User: The target is a pilus formation protein N-terminal domain-containing protein from Myxococcus.

Target sequence: MRNTLKKLTLVALTVVGTTALAEERIELKVGDKHVITVKDLTRVALGNRETADVKTLGGGKLEITGLEAGTTRLLTWTRGGQQGDYAVVVTDSEQAAAK

Starting minibinder: SEERRRERKQEAKDLASEILNNGFSYIPFFKEDGEVFSLRLPKIKSPKKRKKVEKLLEKAFEKAFKYLSGGPDEKKEKKIQKLLDKIEKIAESQ

Predicted starting complex, target first:
């Protein structure tokens, strides 16, 4: 029985929806609000405001509001130069409340 | 220093390019724990206007980054917001 490291390399490619360190997932329903905290936040970029909106609450806190089902991108920057990359996934609440 | 100045210029170029190429429409900037100015960028239809806006954004972002590295100054904040507002108007106008 030959040890083929090629098999292990193939298995190491997981398709779990975990994004690289540069992207995290924020899940919310239409109408919901979610707060993240980013120390020393200096700026944000939001992909489109039709899917979600953001506003600051101060203290590095960002409030994200789900507006329409879909996905958009949120980028954050800090004073130390760290960059955050979030996928904001908004879903319709009727799927969860189908009865 | 000159190195920091060059880094700000490059970061400003990168941000302007990323925003326009990837279609980001809302870019607030923060100092301490509050928003100090923001850019609201509509879609830009004309390639010529897009290039003009990109160059204007590079300069505005360089000023914004320099301001963010220093102390609070309401006069500078208003000046930067006026610059961003002008760019938004150029981007909106046909």
């Amino acid at each position: 029985m030959r040890n083929t490291l090629k098999k292990l390399t193939l298995v190491a490619l997981t398709v779990v929806g975990t994004t690289a360190l540069a992207e995290e997932r924020i899940e919310l329903k239409v109408g919901d609000k979610h707060v993240i905290t980013v120390k020393d936040l200096t700026r944000v970029a939001l992909g489109n405001r039709e899917t979600a909106d953001v506003k600051t609450l101060g203290g590095g806190k960002l409030e994200i509001t789900g507006l329409e089902a879909g996905t958009t991108r949120l980028l954050t920057w800090t004073r130390g130069g760290q960059q955050g990359d979030y996928a904001v996934v908004v879903t319709d609440s009727e799927q969860a409340a189908a009865k | 220093s000159e190195e920091r100045r060059r880094e700000r210029k490059q970061e400003a170029k990168d941000l302007a390019s990323e925003i326009l190429n990837n279609g980001f429409s809302y870019i607030p900037f923060f100092k301490e724990d509050g928003e100090v100015f923001s850019l609201r960028l509509p879609k830009i239809k004309s390639p010529k206007k897009r290039k003009k806006v990109e160059k204007l954004l590079e300069k505005a972002f360089e000023k914004a980054f320099k301001y963010l590295s220093g102390g609070p100054d309401e006069k500078k904040e208003k000046k930067i917001q006026k610059l961003l507002d002008k760019i938004e108007k150029i981007a909106e106008s046909q």

Reply: All structures and binding outcomes here are computer predictions, not measurements.

User: What does Y26→M do in the binder's first strand?

Reply: It is predicted to diminish binding. Y26 makes a backbone hydrogen bond with target L46 and rests against target R49 and V54. With methionine, the binder has no reliable modelled placement, so its new contacts are unknown. The ring may help seat the strand in this particular design. The starting sequence remains the baseline.

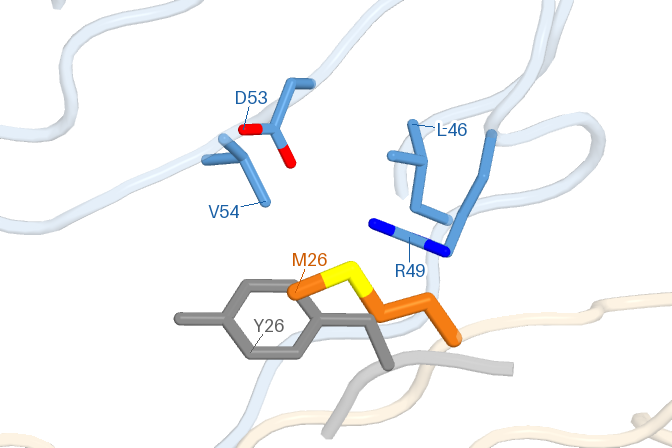
Y26→M near target L46, R49, D53 and V54, with the old side chain gray, the new one orange and target residues blue. Dashes in these pictures mark polar contacts in a single prediction; the text counts only contacts that most of the models share.

User: What about Y26→W together with I27→S?

Reply: The modelled interface deteriorates sharply, and the pair is dropped. Tryptophan puts a larger ring where Y26 meets target R49 and V54, while serine removes the hydrophobic side chain that lies against target A45. No trustworthy pose emerges, and either replacement could be responsible.

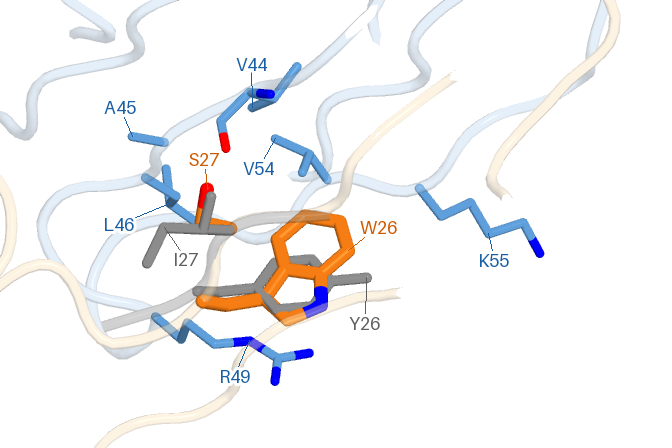
Y26→W and I27→S, laid onto the earlier design's pose, near target V44, A45, L46, R49 and V54.

User: And E35→L, in the second strand?

Reply: This replacement is predicted to boost binding and enters the baseline. Both glutamate and leucine only graze target T56, and binder L15 loses its contact with target R43, so the contacts do not explain the gain. An uncharged side chain may be easier to accommodate beside threonine's methyl group.

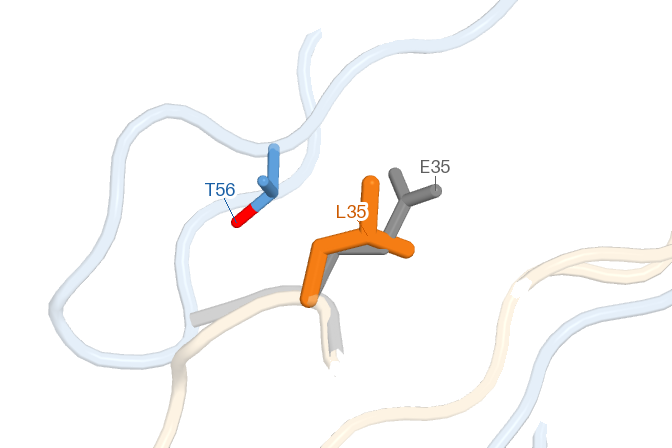
E35→L beside target T56.

User: How do R5→E and E18→L fare in the first helix?

Reply: The modelled interface improves, and both are carried forward. Position 5 has no lasting target contact with either residue. E18 lies against target L75, whereas L18 reaches both L75 and W77, and binder L15 regains target R43. Leucine plausibly suits this hydrophobic patch better than a carboxylate does, though the two replacements cannot be credited separately.

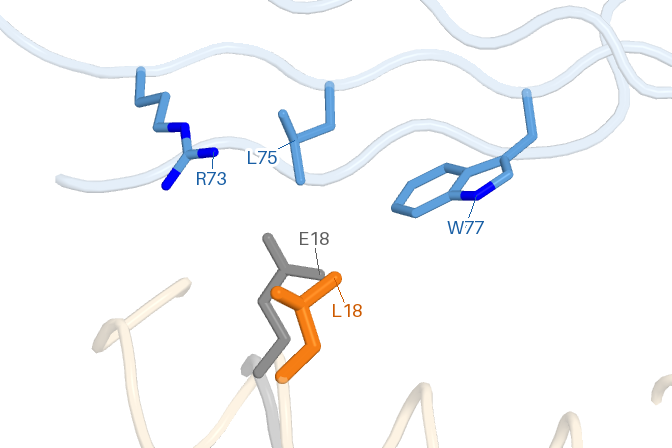
E18→L near target R73, L75 and W77.

User: What happens with L15→I and F30→Y?

Reply: Together they are predicted to diminish binding, so neither is kept. I15 retains leucine's contacts with target R43 and W77. F30, in the first strand, nestles among target L41, T42, R43, V44 and T56 and makes a backbone hydrogen bond with T42. Y30 lacks that bond and touches V44, K55 and T56 instead.

Binder L18 also loses target W77, I27 loses A45, and P28 loses its backbone bond with V44. The added hydroxyl may displace the ring and loosen the strand pairing, but I15 could contribute.

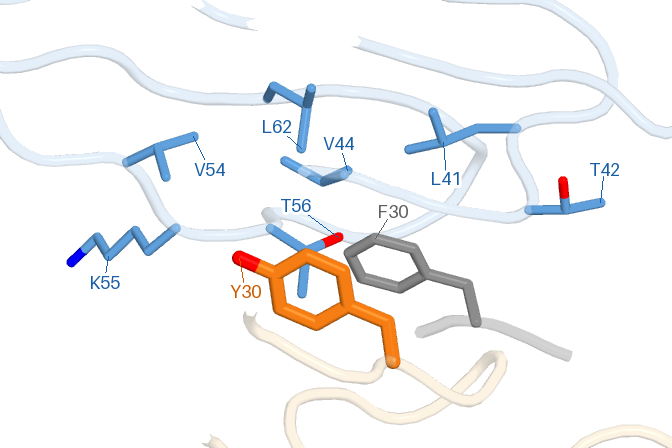
F30→Y among target L41, T42, V44, K55, T56 and L62.

User: What about F24→V, in the loop before the first strand?

Reply: A large drop in binding is predicted, and F24 stays. Its ring spreads across target A45, L46, G47, R73 and L75. With valine, no dependable pose is found. Valine is hydrophobic too, but probably too short to cover that surface, which suggests that size and shape matter here.

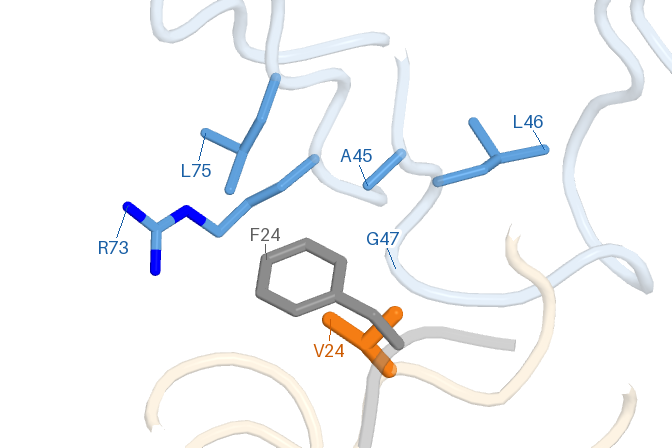
F24→V near target A45, L46, G47, R73 and L75.

User: And P28→L, within the first strand?

Reply: Here the modelled interface improves, and L28 joins the baseline. Proline both touches target V44 and forms a backbone hydrogen bond with it. Leucine keeps only the bond, and binder L18 loses target L75, so added contact is not the explanation. Leucine may fit a regular strand better than proline, whose ring constrains the backbone.

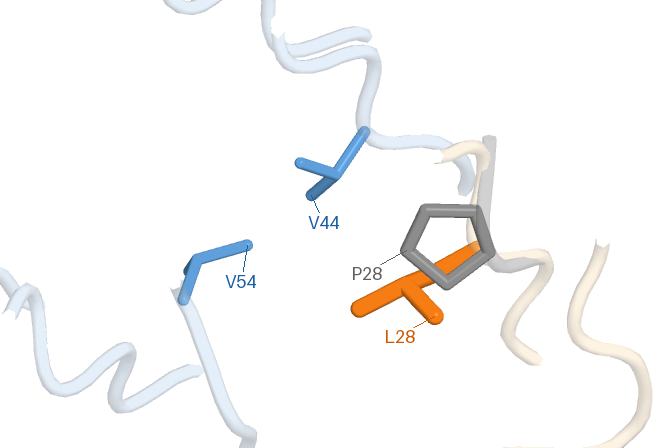
P28→L near target V44 and V54.

User: What comes of I27→K with F30→L?

Reply: The pair is predicted to diminish binding greatly and is set aside. In the baseline, I27 only brushes target V44 and A45, while F30 contacts L41, T42, V44 and T56. The variant has no reliable placement. Lysine brings charge near a nonpolar surface, and leucine has less reach than phenylalanine, so either might unsettle the strand.

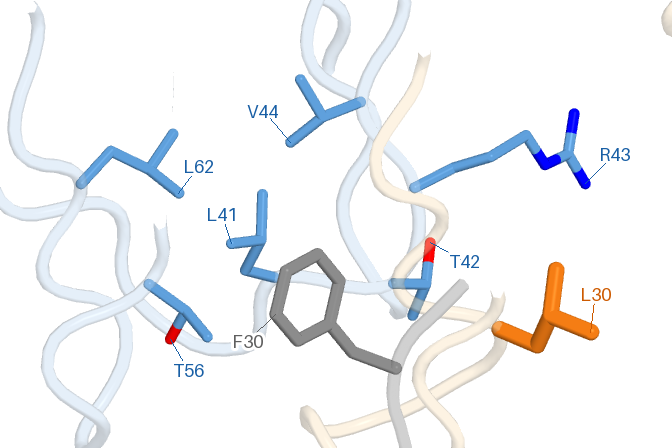
F30→L, laid onto the earlier design's pose, among target L41, T42, R43, V44, T56 and L62.

User: How does F30→M do by itself?

Reply: Predicted binding is about unchanged, so the baseline keeps F30. Methionine preserves the backbone bond with target T42 and the packing against L41, T42 and V44, while exchanging T56 for R43. A long, flexible, nonpolar side chain can apparently stand in for the ring.

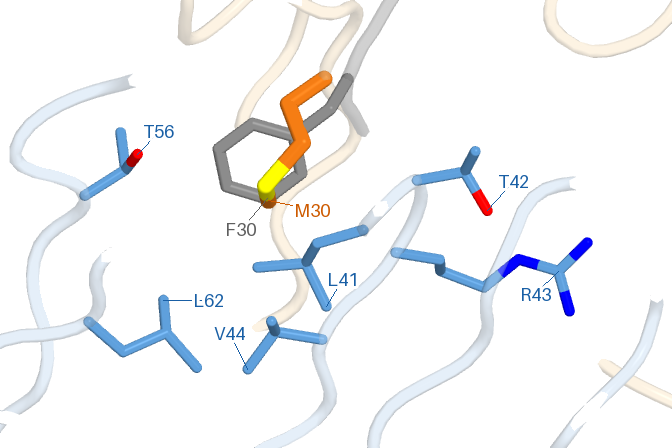
F30→M among target L41, T42, R43, V44, T56 and L62.

User: And F30→M combined with F65→V, in the second helix?

Reply: The modelled interface holds steady, and the baseline stands. M30 makes the same contacts as before, and V65 touches target R43 as phenylalanine does. Binder E32 gains a backbone bond with target G59, and binder L68 meets target T42, without a net benefit. Position 65 seems not to need a ring.

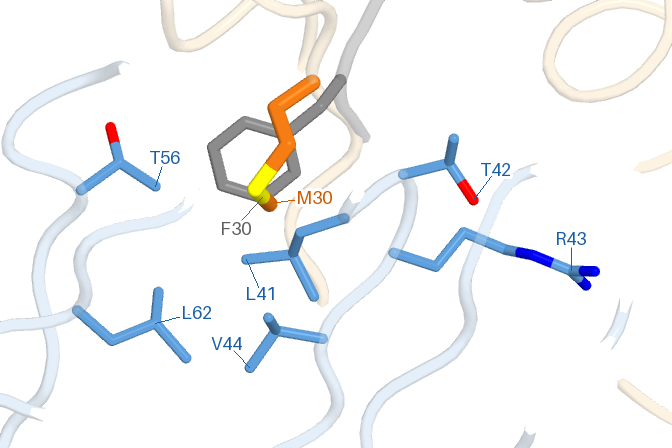
F30→M in the variant also carrying F65→V, among target L41, T42, R43, V44, T56 and L62.

User: What does D33→G do in the loop between the strands?

Reply: It makes little difference to predicted binding and is not adopted. D33 rests against target G59, while glycine only skims G58, G59 and G60. This target loop has no charged side chain there to pair with aspartate, which may explain why removing it costs so little.

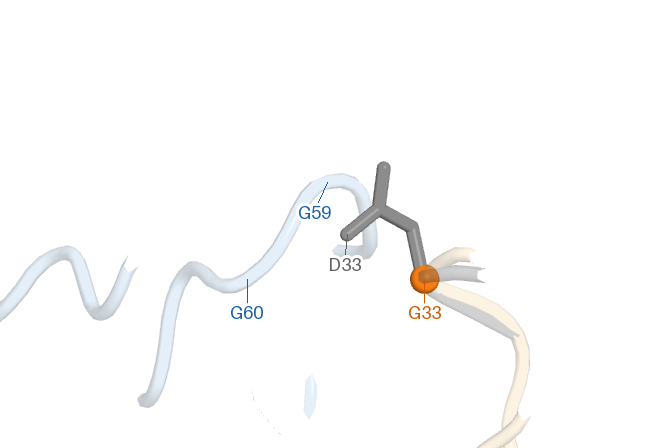
D33→G beside target G59 and G60.

User: What about F24→Q with L35→H?

Reply: The modelled interface deteriorates severely, so both are discarded. Q24 just grazes target L46 and G47, giving up the ring's contacts with A45, R73 and L75. L35 sits against target T56 in the baseline, but H35 finds no steady partner. Binder Y26 also loses its packing on target L46, although L18 regains L75.

Both replacements exchange hydrophobic side chains for polar ones. The valine result makes losing F24 a likely cause, but histidine's share is unknown.

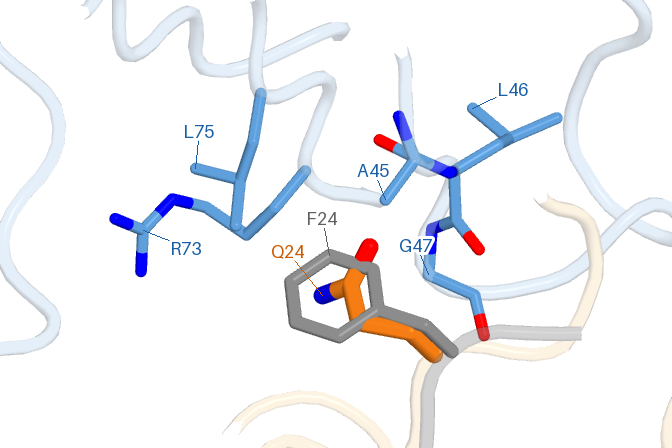
F24→Q near target A45, L46, G47, R73 and L75.

User: How do E11→Q and D33→H fare?

Reply: Predicted binding stays roughly level, and the baseline is unchanged. E11, in the first helix, forms a salt bridge with target R43, and D33 touches target G59. Neither Q11 nor H33 keeps a steady target contact, suggesting that those interactions contribute little.

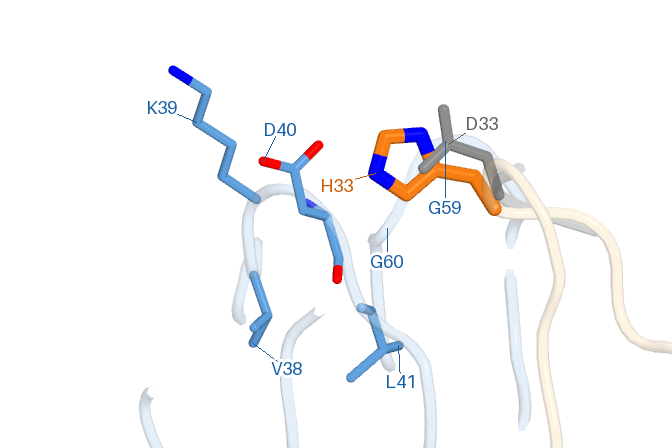
D33→H near target K39, D40, L41, G59 and G60.

User: What does Y26→M do on the present baseline?

Reply: This time the modelled interface is essentially unchanged, and Y26 is retained. Methionine keeps the backbone bond with target L46 and the packing against L46, R49 and V54. Binder S25 gains a hydrogen bond to target R49, and binder R40 settles against that same arginine.

The same replacement is predicted to diminish binding in the starting design. The replacements adopted since may steady the interface enough to make the ring dispensable.

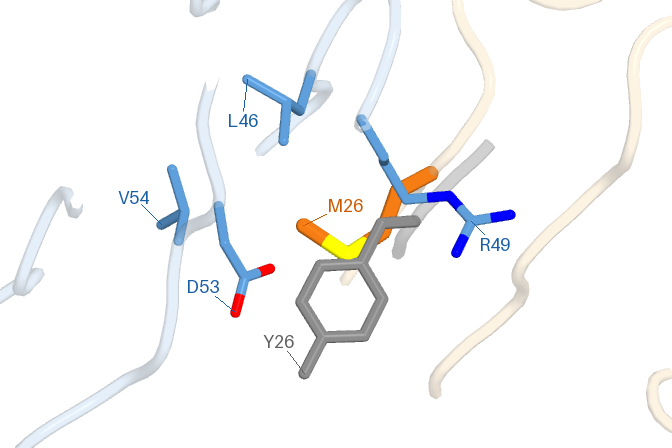
Y26→M near target L46, R49, D53 and V54.

User: And D33→S?

Reply: No real change in binding is predicted, so D33 stays. Serine lies against target G59 just as aspartate does. Along with glycine and histidine, this suggests that the position needs neither a negative charge nor a particular shape.

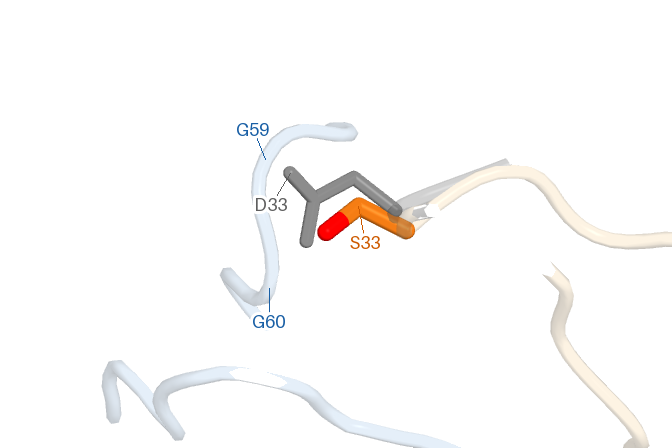
D33→S beside target G59 and G60.

User: What happens with the charge reversal E11→K?

Reply: The modelled interface is about as good as before, and the baseline keeps E11. The salt bridge with target R43 gives way to a positive charge near that arginine. Repulsion might be expected, but long, flexible side chains can spread apart and be screened by water, which could explain the indifference.

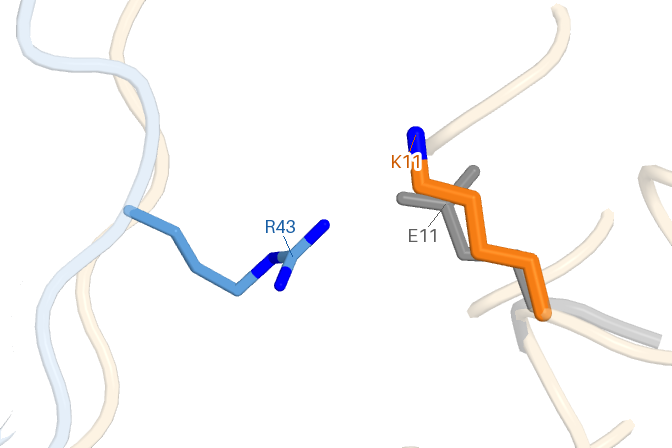
E11→K beside target R43.

User: What about F65→M?

Reply: It leaves predicted binding much the same and is not carried forward. F65 leans on target R43, whereas methionine makes only glancing contact. As with valine, the ring's absence is tolerated, so this contact appears secondary.

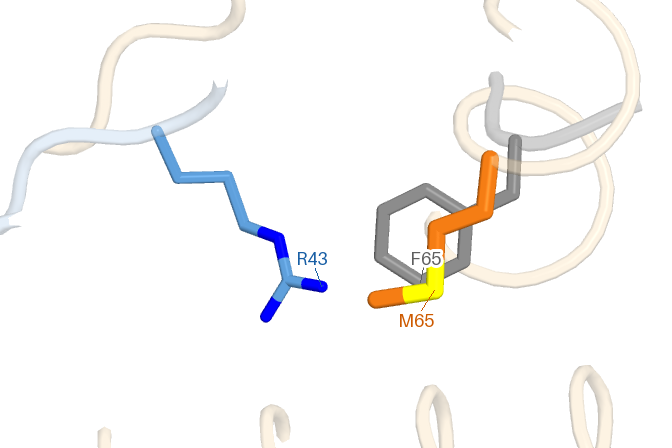
F65→M beside target R43.

User: How about N22→D in the first helix with F29→Y in the first strand?

Reply: This variant is predicted to diminish binding markedly, and neither replacement is kept. N22 lightly touches target R73, but D22 forms no lasting contact despite its complementary charge. Y29 lies against target R43 as F29 does. These small differences do not account for so large a loss. The new charge or hydroxyl might be poorly accommodated, but their effects cannot be separated.

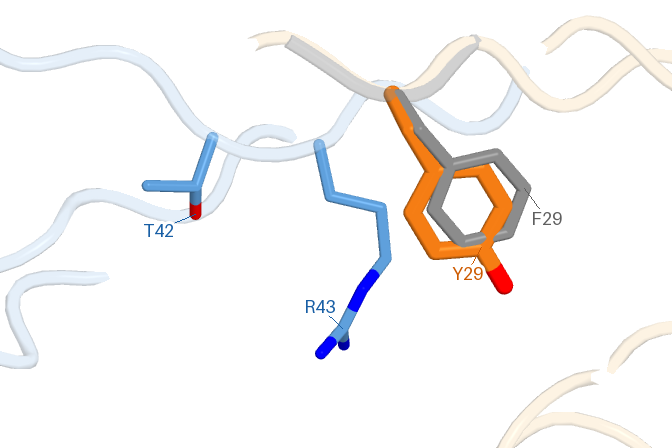
F29→Y near target T42 and R43.

User: And L28→A with R50→F?

Reply: The modelled interface deteriorates, so the baseline stands. A28 keeps the backbone bond with target V44. Position 50, in the second helix, has no steady target contact as either residue, and binder R40 gains contact with target R49. The contacts leave the loss unexplained. Alanine favors strands less than leucine does, but F50 could also affect the binder's fold.

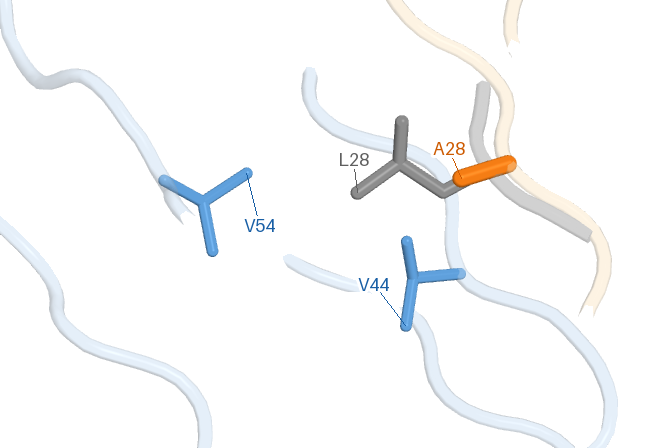
L28→A near target V44 and V54.

User: Which design comes out best overall?

Reply: The baseline carrying R5→E, E18→L, P28→L and E35→L, which is predicted to bind far better than the start and has a confidently modelled interface.

Final sequence: SEERERERKQEAKDLASLILNNGFSYILFFKEDGLVFSLRLPKIKSPKKRKKVEKLLEKAFEKAFKYLSGGPDEKKEKKIQKLLDKIEKIAESQ

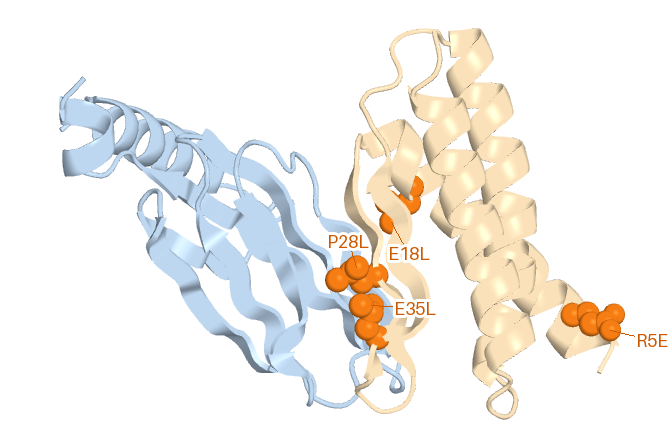
The final complex, with the target pale blue, the binder pale orange and side chains that differ from the start as orange spheres.

User: What does this target want from a binder?

Reply: The predictions favor a strand that pairs with the target's backbone, with binder S25, Y26, L28 and F30 hydrogen-bonding along target T42, V44, L46 and G47. Hydrophobic side chains flank that pairing. The clearest preference is for phenylalanine at binder position 24, covering target A45, L46, G47, R73 and L75. Position 30 takes phenylalanine or methionine against target L41, T42 and V44. Tyrosine is the safer choice at 26, with methionine tolerated in the improved design.

Leucine is favored over proline at 28 and over glutamate at 35, near target T56. Leucine at 18, beside L15 on target W77, also appears helpful, though it comes paired with E5. Binder positions 11, 33 and 65 are permissive, and the salt bridge to target R43 seems optional.

The predictions argue against a small or polar residue at 24. They also counsel caution with serine or lysine at 27, alanine at 28, tyrosine at 29, tyrosine or leucine at 30, and aspartate at 22, although each of those appears only alongside another replacement.